# Reading a minibinder interface, side chain by side chain

Let's begin with a tyrosine. It sits on a helix of our target, a DUF86 domain-containing protein from Candidatus Woesearchaeota, and offers a binder a broad aromatic face. The same site holds a loop phenylalanine and a mixture of charged and polar side chains.

Here is the target: MKDSLEKANDELKRVDHLIYVSLKYTRTCDIFKSILERMISSIEFMLDALLINLQEQNKIEEIPQQPIAKSNIAKEHYDDEVIREMAGLLVRLRQINRAPFERAREFRRHVTMTVKLESEIIEINIDNITEYYKKIKDYYAYVNKMFGEEE

And here is our starting binder, with three helices: NRERRALAREIARLQRAILALRKRLGRGDDHGLFASQAKAYNSGRVSIAYMEDYVVVLRRVVERLRAQ

Computed backbone of the complex, before any changes:
Amino acid sequence: MKDSLEKANDELKRVDHLIYVSLKYTRTCDIFKSILERMISSIEFMLDALLINLQEQNKIEEIPQQPIAKSNIAKEHYDDEVIREMAGLLVRLRQINRAPFERAREFRRHVTMTVKLESEIIEINIDNITEYYKKIKDYYAYVNKMFGEEE
Amino acid sequence: NRERRALAREIARLQRAILALRKRLGRGDDHGLFASQAKAYNSGRVSIAYMEDYVVVLRRVVERLRAQ
């Protein structure tokens, strides 16, 4: 589980660079897609850590490969609002990442990825993708603290 | 070192390709678009891993523009 948390942190460090360095110079929806992919991966690694912990406690036998199944197991066994929120965000980010989108104002400060979900339209921009990143960093800190509190 | 210089060369190549493709597509004057970024990468302040991530993105942009 410690290795999975290290992988989650590594993905978040790559998101940080994509946001604070790469976006400054290449303001495209392609960067937004890369950020989304890394954020999703980070949450999945955090879920892996949570599920490995359950396996080590003999509360589950196998860790599923499907991300949604990982989310469901974590919500069921931890009964924790932060973990529930994180699992919900994973589902939402996966929906955003898979949905059709339109590009606007690329190579400009107000670059926008307009995502067409089934029941809503979402605009992704530099400000709100940064807010998603910060929330996921908070989830990482929370999960990391759960496993490091024994000291 | 060799790896960093190769990545910087690839980044410059991809950036030039993006500028050429955008000009061919009539998408405006991008004068100076990448100038400050080249300065940052040439200074050695960016890790090799992050340069690799940026190359992946630049390749996606080039592929998309070529398809237009």

The binder's third helix runs along the target from Arg14 to Asp30, its second meets the target's Tyr25, and its first leans on the target's Phe107. Every structure and binding outcome here is a computer prediction, with nothing measured. Mutations are always in the binder, and each variant is built on and compared with the current lead, initially the starting design.

## 1. Asp53Ser and Leu58Asn

With Asp53Ser and Leu58Asn, predicted affinity decreases sharply, and no reliable complex emerges. In the current lead, Asp53 on the third helix forms salt bridges with the target's Arg14 and Arg38, while Leu58 only grazes the target's Thr26. Serine has no charge to offer those arginines, which makes it the likelier culprit.

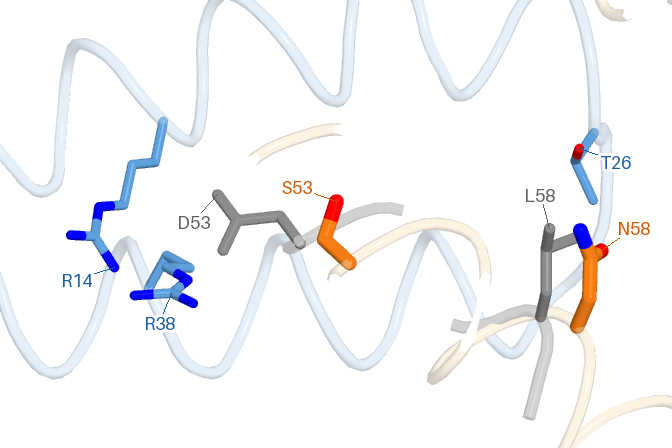
Asp53Ser and Leu58Asn near the target's Arg14, Thr26 and Arg38, with old side chains gray, new ones orange and target residues blue. In every panel, a dashed line is a polar contact in that particular model; the description keeps to bonds found in a majority of the models.

## 2. Arg22Lys, Tyr54Ser and Arg64Asp

Together, Arg22Lys, Tyr54Ser and Arg64Asp are predicted to be very harmful. The binder's placement becomes uncertain, so we reason from the old contacts. Arg22 rests on the target's Phe107, and Tyr54 packs against the target's Ser22 and Thr26, hydrogen bonding to the latter. Serine lacks that reach. Meanwhile, Arg64 pairs with the target's Asp30 and Glu106, which an aspartate could repel.

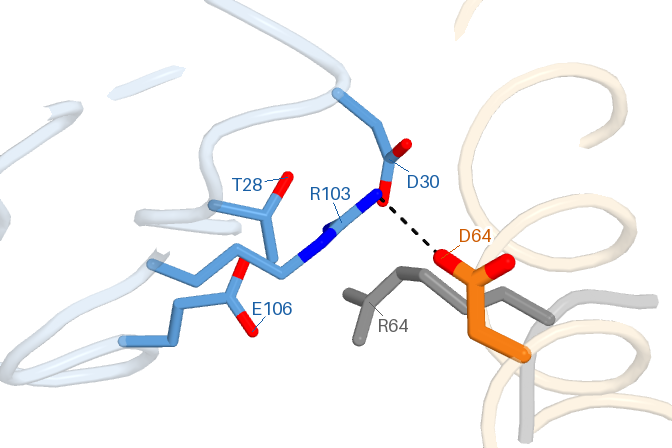
Arg64Asp beside the target's Thr28, Asp30, Arg103 and Glu106.

## 3. Leu58Phe, Arg60Trp and Arg64Leu

Next come Leu58Phe, Arg60Trp and Arg64Leu, and predicted affinity decreases steeply, with no dependable binding mode. Position 58 is peripheral, but Arg60 hydrogen bonds to the target's Ser34 and pairs with its Glu37. Replacing both arginines with hydrophobic residues probably leaves this acidic stretch of the target without suitable partners.

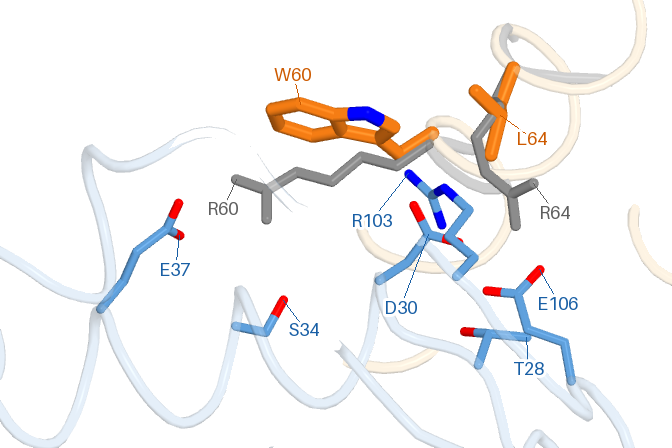
Arg64Leu and Arg60Trp, laid onto the earlier design's pose, near the target's Asp30, Ser34, Glu37 and Glu106.

## 4. Tyr41Leu, Tyr50Gln and Asp53Asn

The combination of Tyr41Leu, Tyr50Gln and Asp53Asn is predicted to be harmful. Tyr41, on the second helix, only brushes the target at this stage, whereas Tyr50 lies against the target's Arg14 and His17. Asparagine keeps the shape of Asp53 but drops its charge. Either lost packing or lost charge could matter, and the complex is too uncertain to tell.

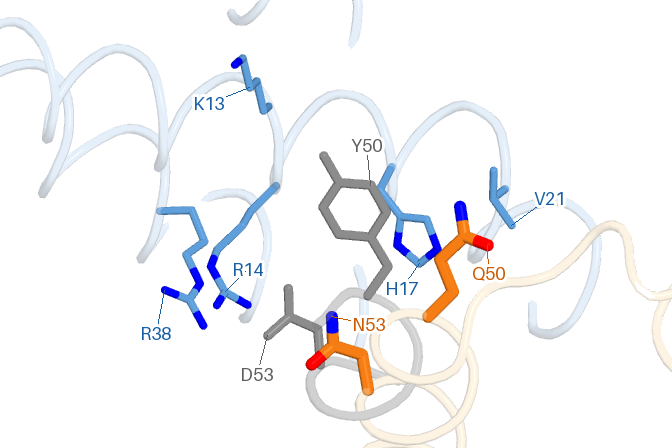
Tyr50Gln and Asp53Asn near the target's Arg14, His17 and Arg38.

## 5. Phe34Gln, Asp53Asn and Val61Thr

When we combine Phe34Gln, Asp53Asn and Val61Thr, predicted affinity decreases, again without a trustworthy pose. Phe34 only skims the target's Tyr25 and Thr26, and Val61 rests against the target's Asp30. Neutralizing Asp53 is the change shared with the previous variant, which points toward the charge without isolating it.

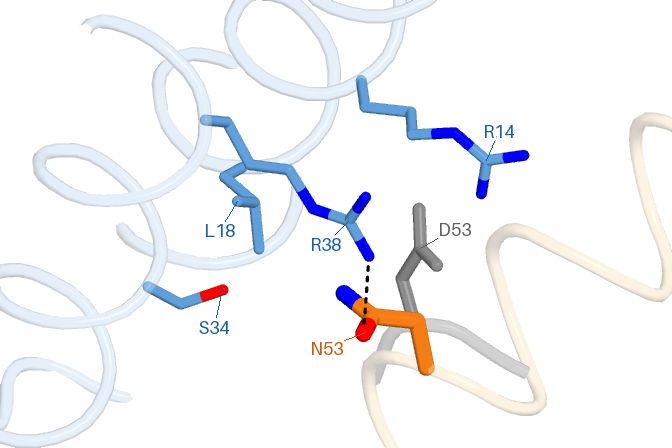
Asp53Asn with the target's Arg14, Leu18, Ser34 and Arg38.

## 6. Gln37Ala, Ala49Ile and Tyr50His

Gln37Ala, Ala49Ile and Tyr50His are predicted to be very helpful, and this variant becomes the current lead. Ala37 still touches the target's Tyr25, and now the binder's Ser36, Ala40 and Tyr41 join it. A smaller side chain plausibly lets the second helix settle against that ring.

On the third helix, Ile49 packs on the target's Arg14, which alanine hardly reached, and His50 keeps the old contacts with Arg14 and His17. The binder's Val46 and Asp53 give up some packing, though the salt bridges remain. Credit belongs to the mutations as a group.

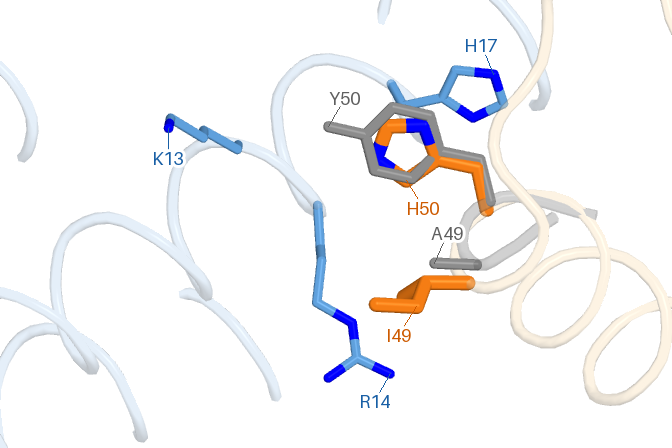
Tyr50His and Ala49Ile beside the target's Lys13, Arg14 and His17.

## 7. Tyr54Glu and Val61Lys

Introducing Tyr54Glu and Val61Lys is predicted to be strongly harmful, leaving no convincing complex. Glutamate removes the ring that covers the target's Ser22 and Thr26. Val61 now nestles against the target's Thr28 and Asp30, and although lysine complements that acid in charge, it may be too long for the space.

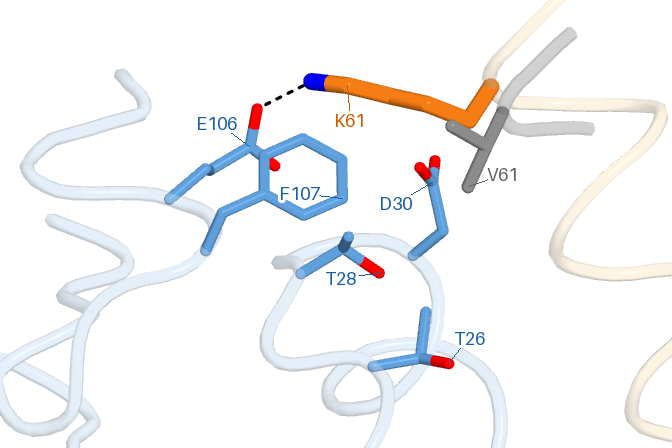
Val61Lys near the target's Thr26, Thr28, Asp30 and Glu106.

## 8. His31Ser and Leu33Pro

With His31Ser and Leu33Pro, early in the second helix, predicted affinity increases greatly, and we carry both forward. Position 31 makes no consistent contact in either form. Position 33 switches partners: leucine touches the target's Phe107, and proline touches its Tyr25. The binder's own Asp30, in a loop, now meets Phe107, and its Phe34 packs on the target's Thr26. Proline often suits a helix's first turn, so it may help shape this corner.

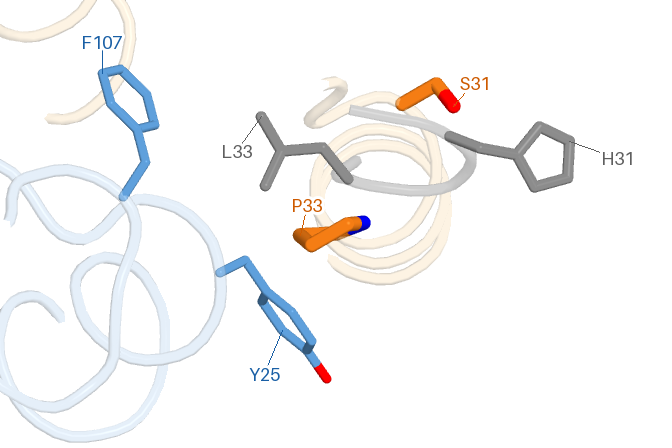
Leu33Pro and His31Ser with the target's Tyr25 and Phe107.

## 9. Asp53Tyr and Arg60Asn

Predicted affinity decreases heavily for Asp53Tyr with Arg60Asn, and the binder has no well-defined position. Both charges face opposite charges on the target: Asp53 meets Arg14 and Arg38, and Arg60 meets Glu37. Neutral replacements cannot keep those salt bridges, a likely reason for the loss.

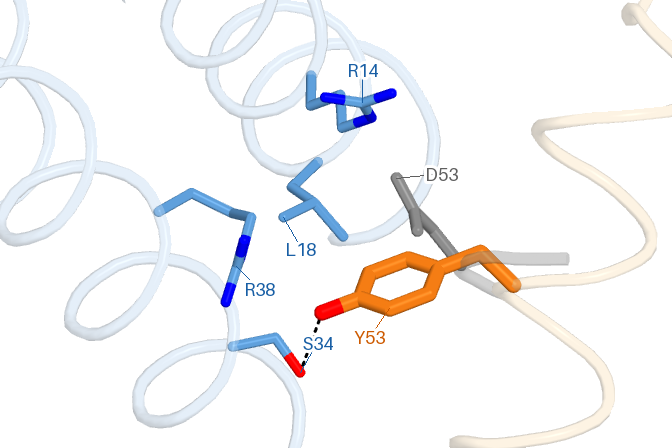
Asp53Tyr among the target's Arg14, Leu18, Ser34 and Arg38.

## 10. Asp30Pro, Val61Asn and Arg64Ser

Asp30Pro, Val61Asn and Arg64Ser are predicted to be harmless, with about the same affinity, so the current lead stays. Pro30 keeps the contact with the target's Phe107, and Asn61 adds a hydrogen bond to the target's Asp30. Ser64 surrenders arginine's salt bridges but hydrogen bonds to the target's Arg103, formerly an uncomfortably close like charge.

Elsewhere, the binder's Phe34 gains a backbone hydrogen bond with the target's Tyr25, while His50 slips off the target's Arg14. Gains and losses seem to cancel.

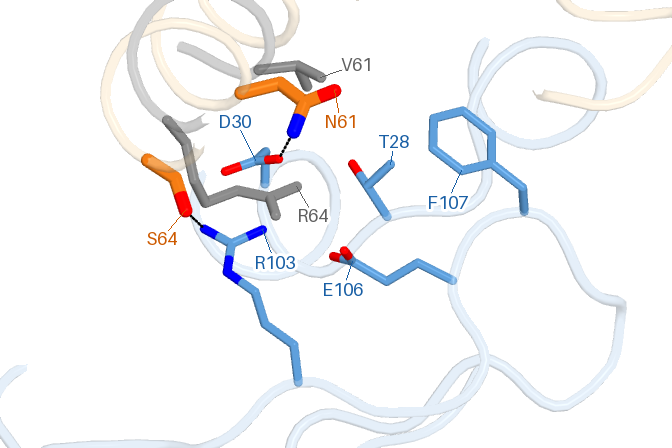
Arg64Ser and Val61Asn near the target's Thr28, Asp30, Arg103 and Glu106.

## 11. Tyr41Ile, Val46Asp and Leu58Val

For Tyr41Ile, Val46Asp and Leu58Val, predicted affinity decreases markedly. In the current lead, Tyr41 packs on the target's His17 and Val21 and hydrogen bonds to its Ser22. Isoleucine merely grazes the target's Tyr25, and the binder's Pro33 and Ser36 lose that ring, as His50 loses the target's Arg14.

Val58 stays marginal. Asp46, in a loop, gains a hydrogen bond to the target's His17, and Leu65 reaches the target's Phe107, but these apparently cannot compensate.

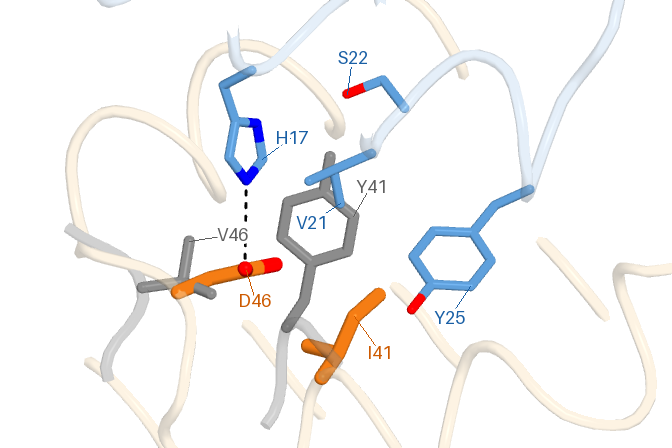
Tyr41Ile and Val46Asp near the target's His17, Val21, Ser22 and Tyr25.

## 12. Arg22Met, Tyr41Arg and His50Asn

The set Arg22Met, Tyr41Arg and His50Asn is predicted to be harmful. Met22 preserves the packing on the target's Phe107, but Arg41 scarcely reaches the target's Val21 and loses tyrosine's hydrogen bond. Asn50 touches the target's His17 but no longer its Arg14, and the binder's Asp53 parts from the target's Arg38. The damage seems to center on this end of the site.

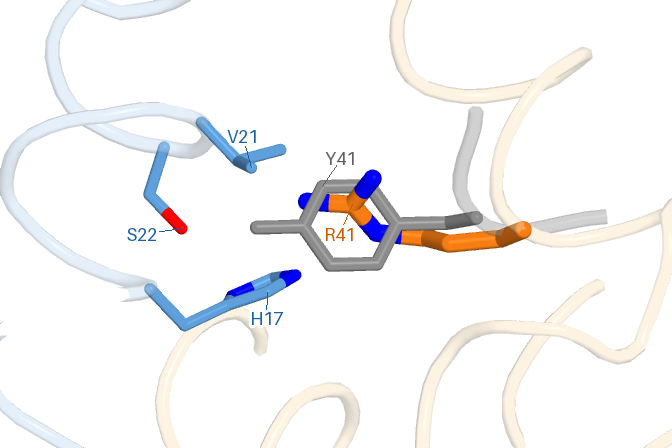
Tyr41Arg with the target's His17, Val21 and Ser22.

## 13. Ala37Arg and Tyr41Trp

Pairing Ala37Arg with Tyr41Trp brings a large decrease in predicted affinity. Both new side chains touch the target's Tyr25, but tryptophan abandons His17, Val21 and Ser22. The binder's Pro33 also leaves Tyr25, and its Asp30 leaves the target's Phe107. The added bulk may prop the second helix away from the surface.

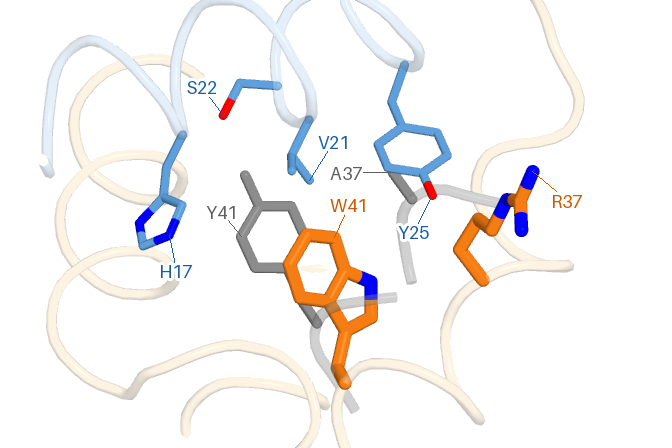
Tyr41Trp and Ala37Arg near the target's His17, Val21, Ser22 and Tyr25.

## 14. Phe34Leu, Val61Thr and Arg64Ser

Phe34Leu, Val61Thr and Arg64Ser are predicted to be helpful, giving us a new current lead. Threonine keeps valine's branched shape and adds hydrogen bonds to the target's Thr28 and Asp30. Ser64 bonds to that same aspartate, replacing the salt bridges and removing the positive charge near the target's Arg103.

Leu34 gives up phenylalanine's packing on the target's Thr26 and Phe107, and Val57 loses touch with the target's Asp30, so the hydroxyls are the likelier source of the gain. Notice that Val61Thr also appears in variant 5, and Arg64Ser in variant 10: a shared outcome says little about any one mutation.

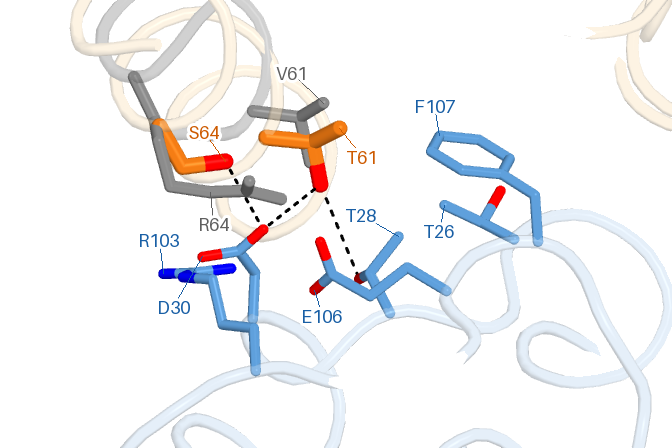
Arg64Ser and Val61Thr beside the target's Thr28, Asp30, Arg103 and Glu106.

## 15. Asp30Pro, Ser36Ala and Ala40Leu

With Asp30Pro, Ser36Ala and Ala40Leu, predicted affinity decreases drastically, and no reliable pose remains. The binder's Asp30 touches the target's Phe107, a contact proline preserves in variant 10. That shifts suspicion to positions 36 and 40, both against the target's Tyr25, where leucine in particular may crowd the ring.

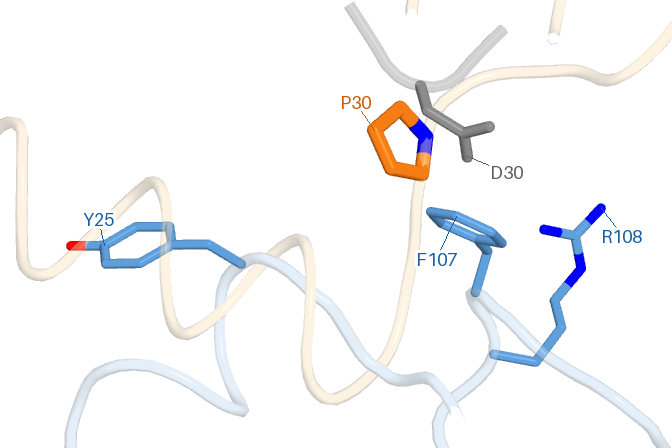
Asp30Pro, laid onto the earlier design's pose, near the target's Tyr25, Phe107 and Arg108.

## 16. Ser36Met, Ala37Tyr and Ser64Gln

Ser36Met, Ala37Tyr and Ser64Gln are predicted to be highly harmful, and the complex cannot be placed with confidence. Ser36 and Ala37 sit against the target's Tyr25, where much larger residues probably do not fit. Glutamine may also disturb the hydrogen bond that Ser64 makes to the target's Asp30.

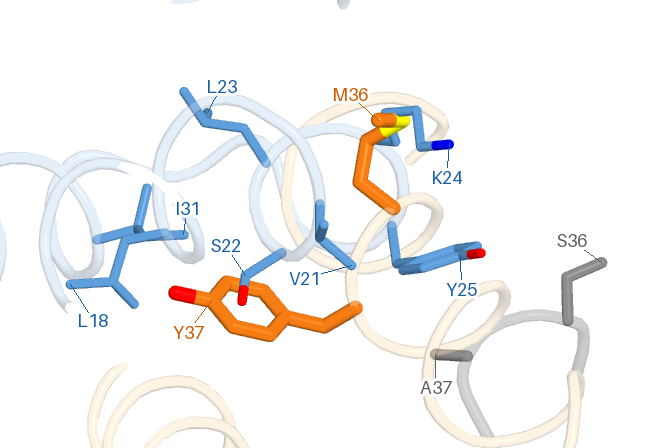
Ser36Met and Ala37Tyr, laid onto the earlier design's pose, near the target's Val21, Ser22, Lys24 and Tyr25.

## What this target wants

The best design is variant 14, which also carries the mutations of variants 6 and 8. Its interface is confidently modelled, and its predicted affinity is far above that of the start.

Its sequence is: NRERRALAREIARLQRAILALRKRLGRGDDSGPLASAAKAYNSGRVSIIHMEDYVVVLRRTVESLRAQ

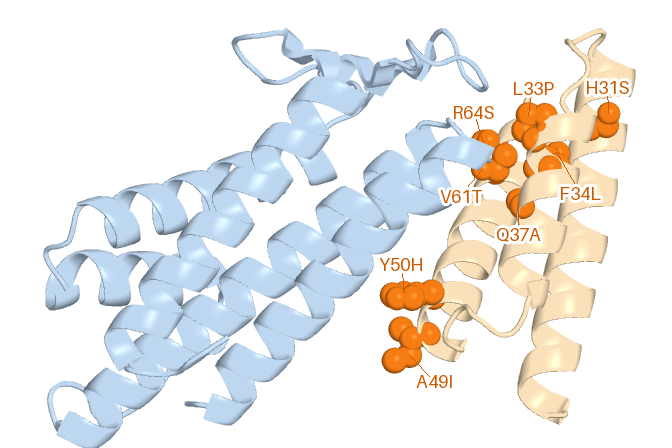
The final complex, with the target pale blue, the binder pale orange and side chains that differ from the start as orange spheres.

Since mutations always come in groups, each positional preference is an inference. Around the target's Tyr25, the predictions favor small residues at binder positions 36, 37 and 40, with proline at 33. They favor tyrosine at 41, hydrogen bonding to the target's His17 and Ser22, and at 54, against the target's Ser22 and Thr26.

Along the third helix, they favor Ile49 and His50 on the target's Arg14 and His17, an acid at 53 for the target's Arg14 and Arg38, and arginine at 60 for its Ser34 and Glu37. Short hydroxyl side chains at 61 and 64 suit the target's Asp30. Further packing comes from Val57 on the target's Ile31, and from the binder's Ile18, Arg22 and Asp30 on the target's Phe107.

The predictions argue against adding bulk opposite the target's Tyr25, replacing the binder's tyrosines at 41 and 54, or neutralizing its charges at 53 and 60.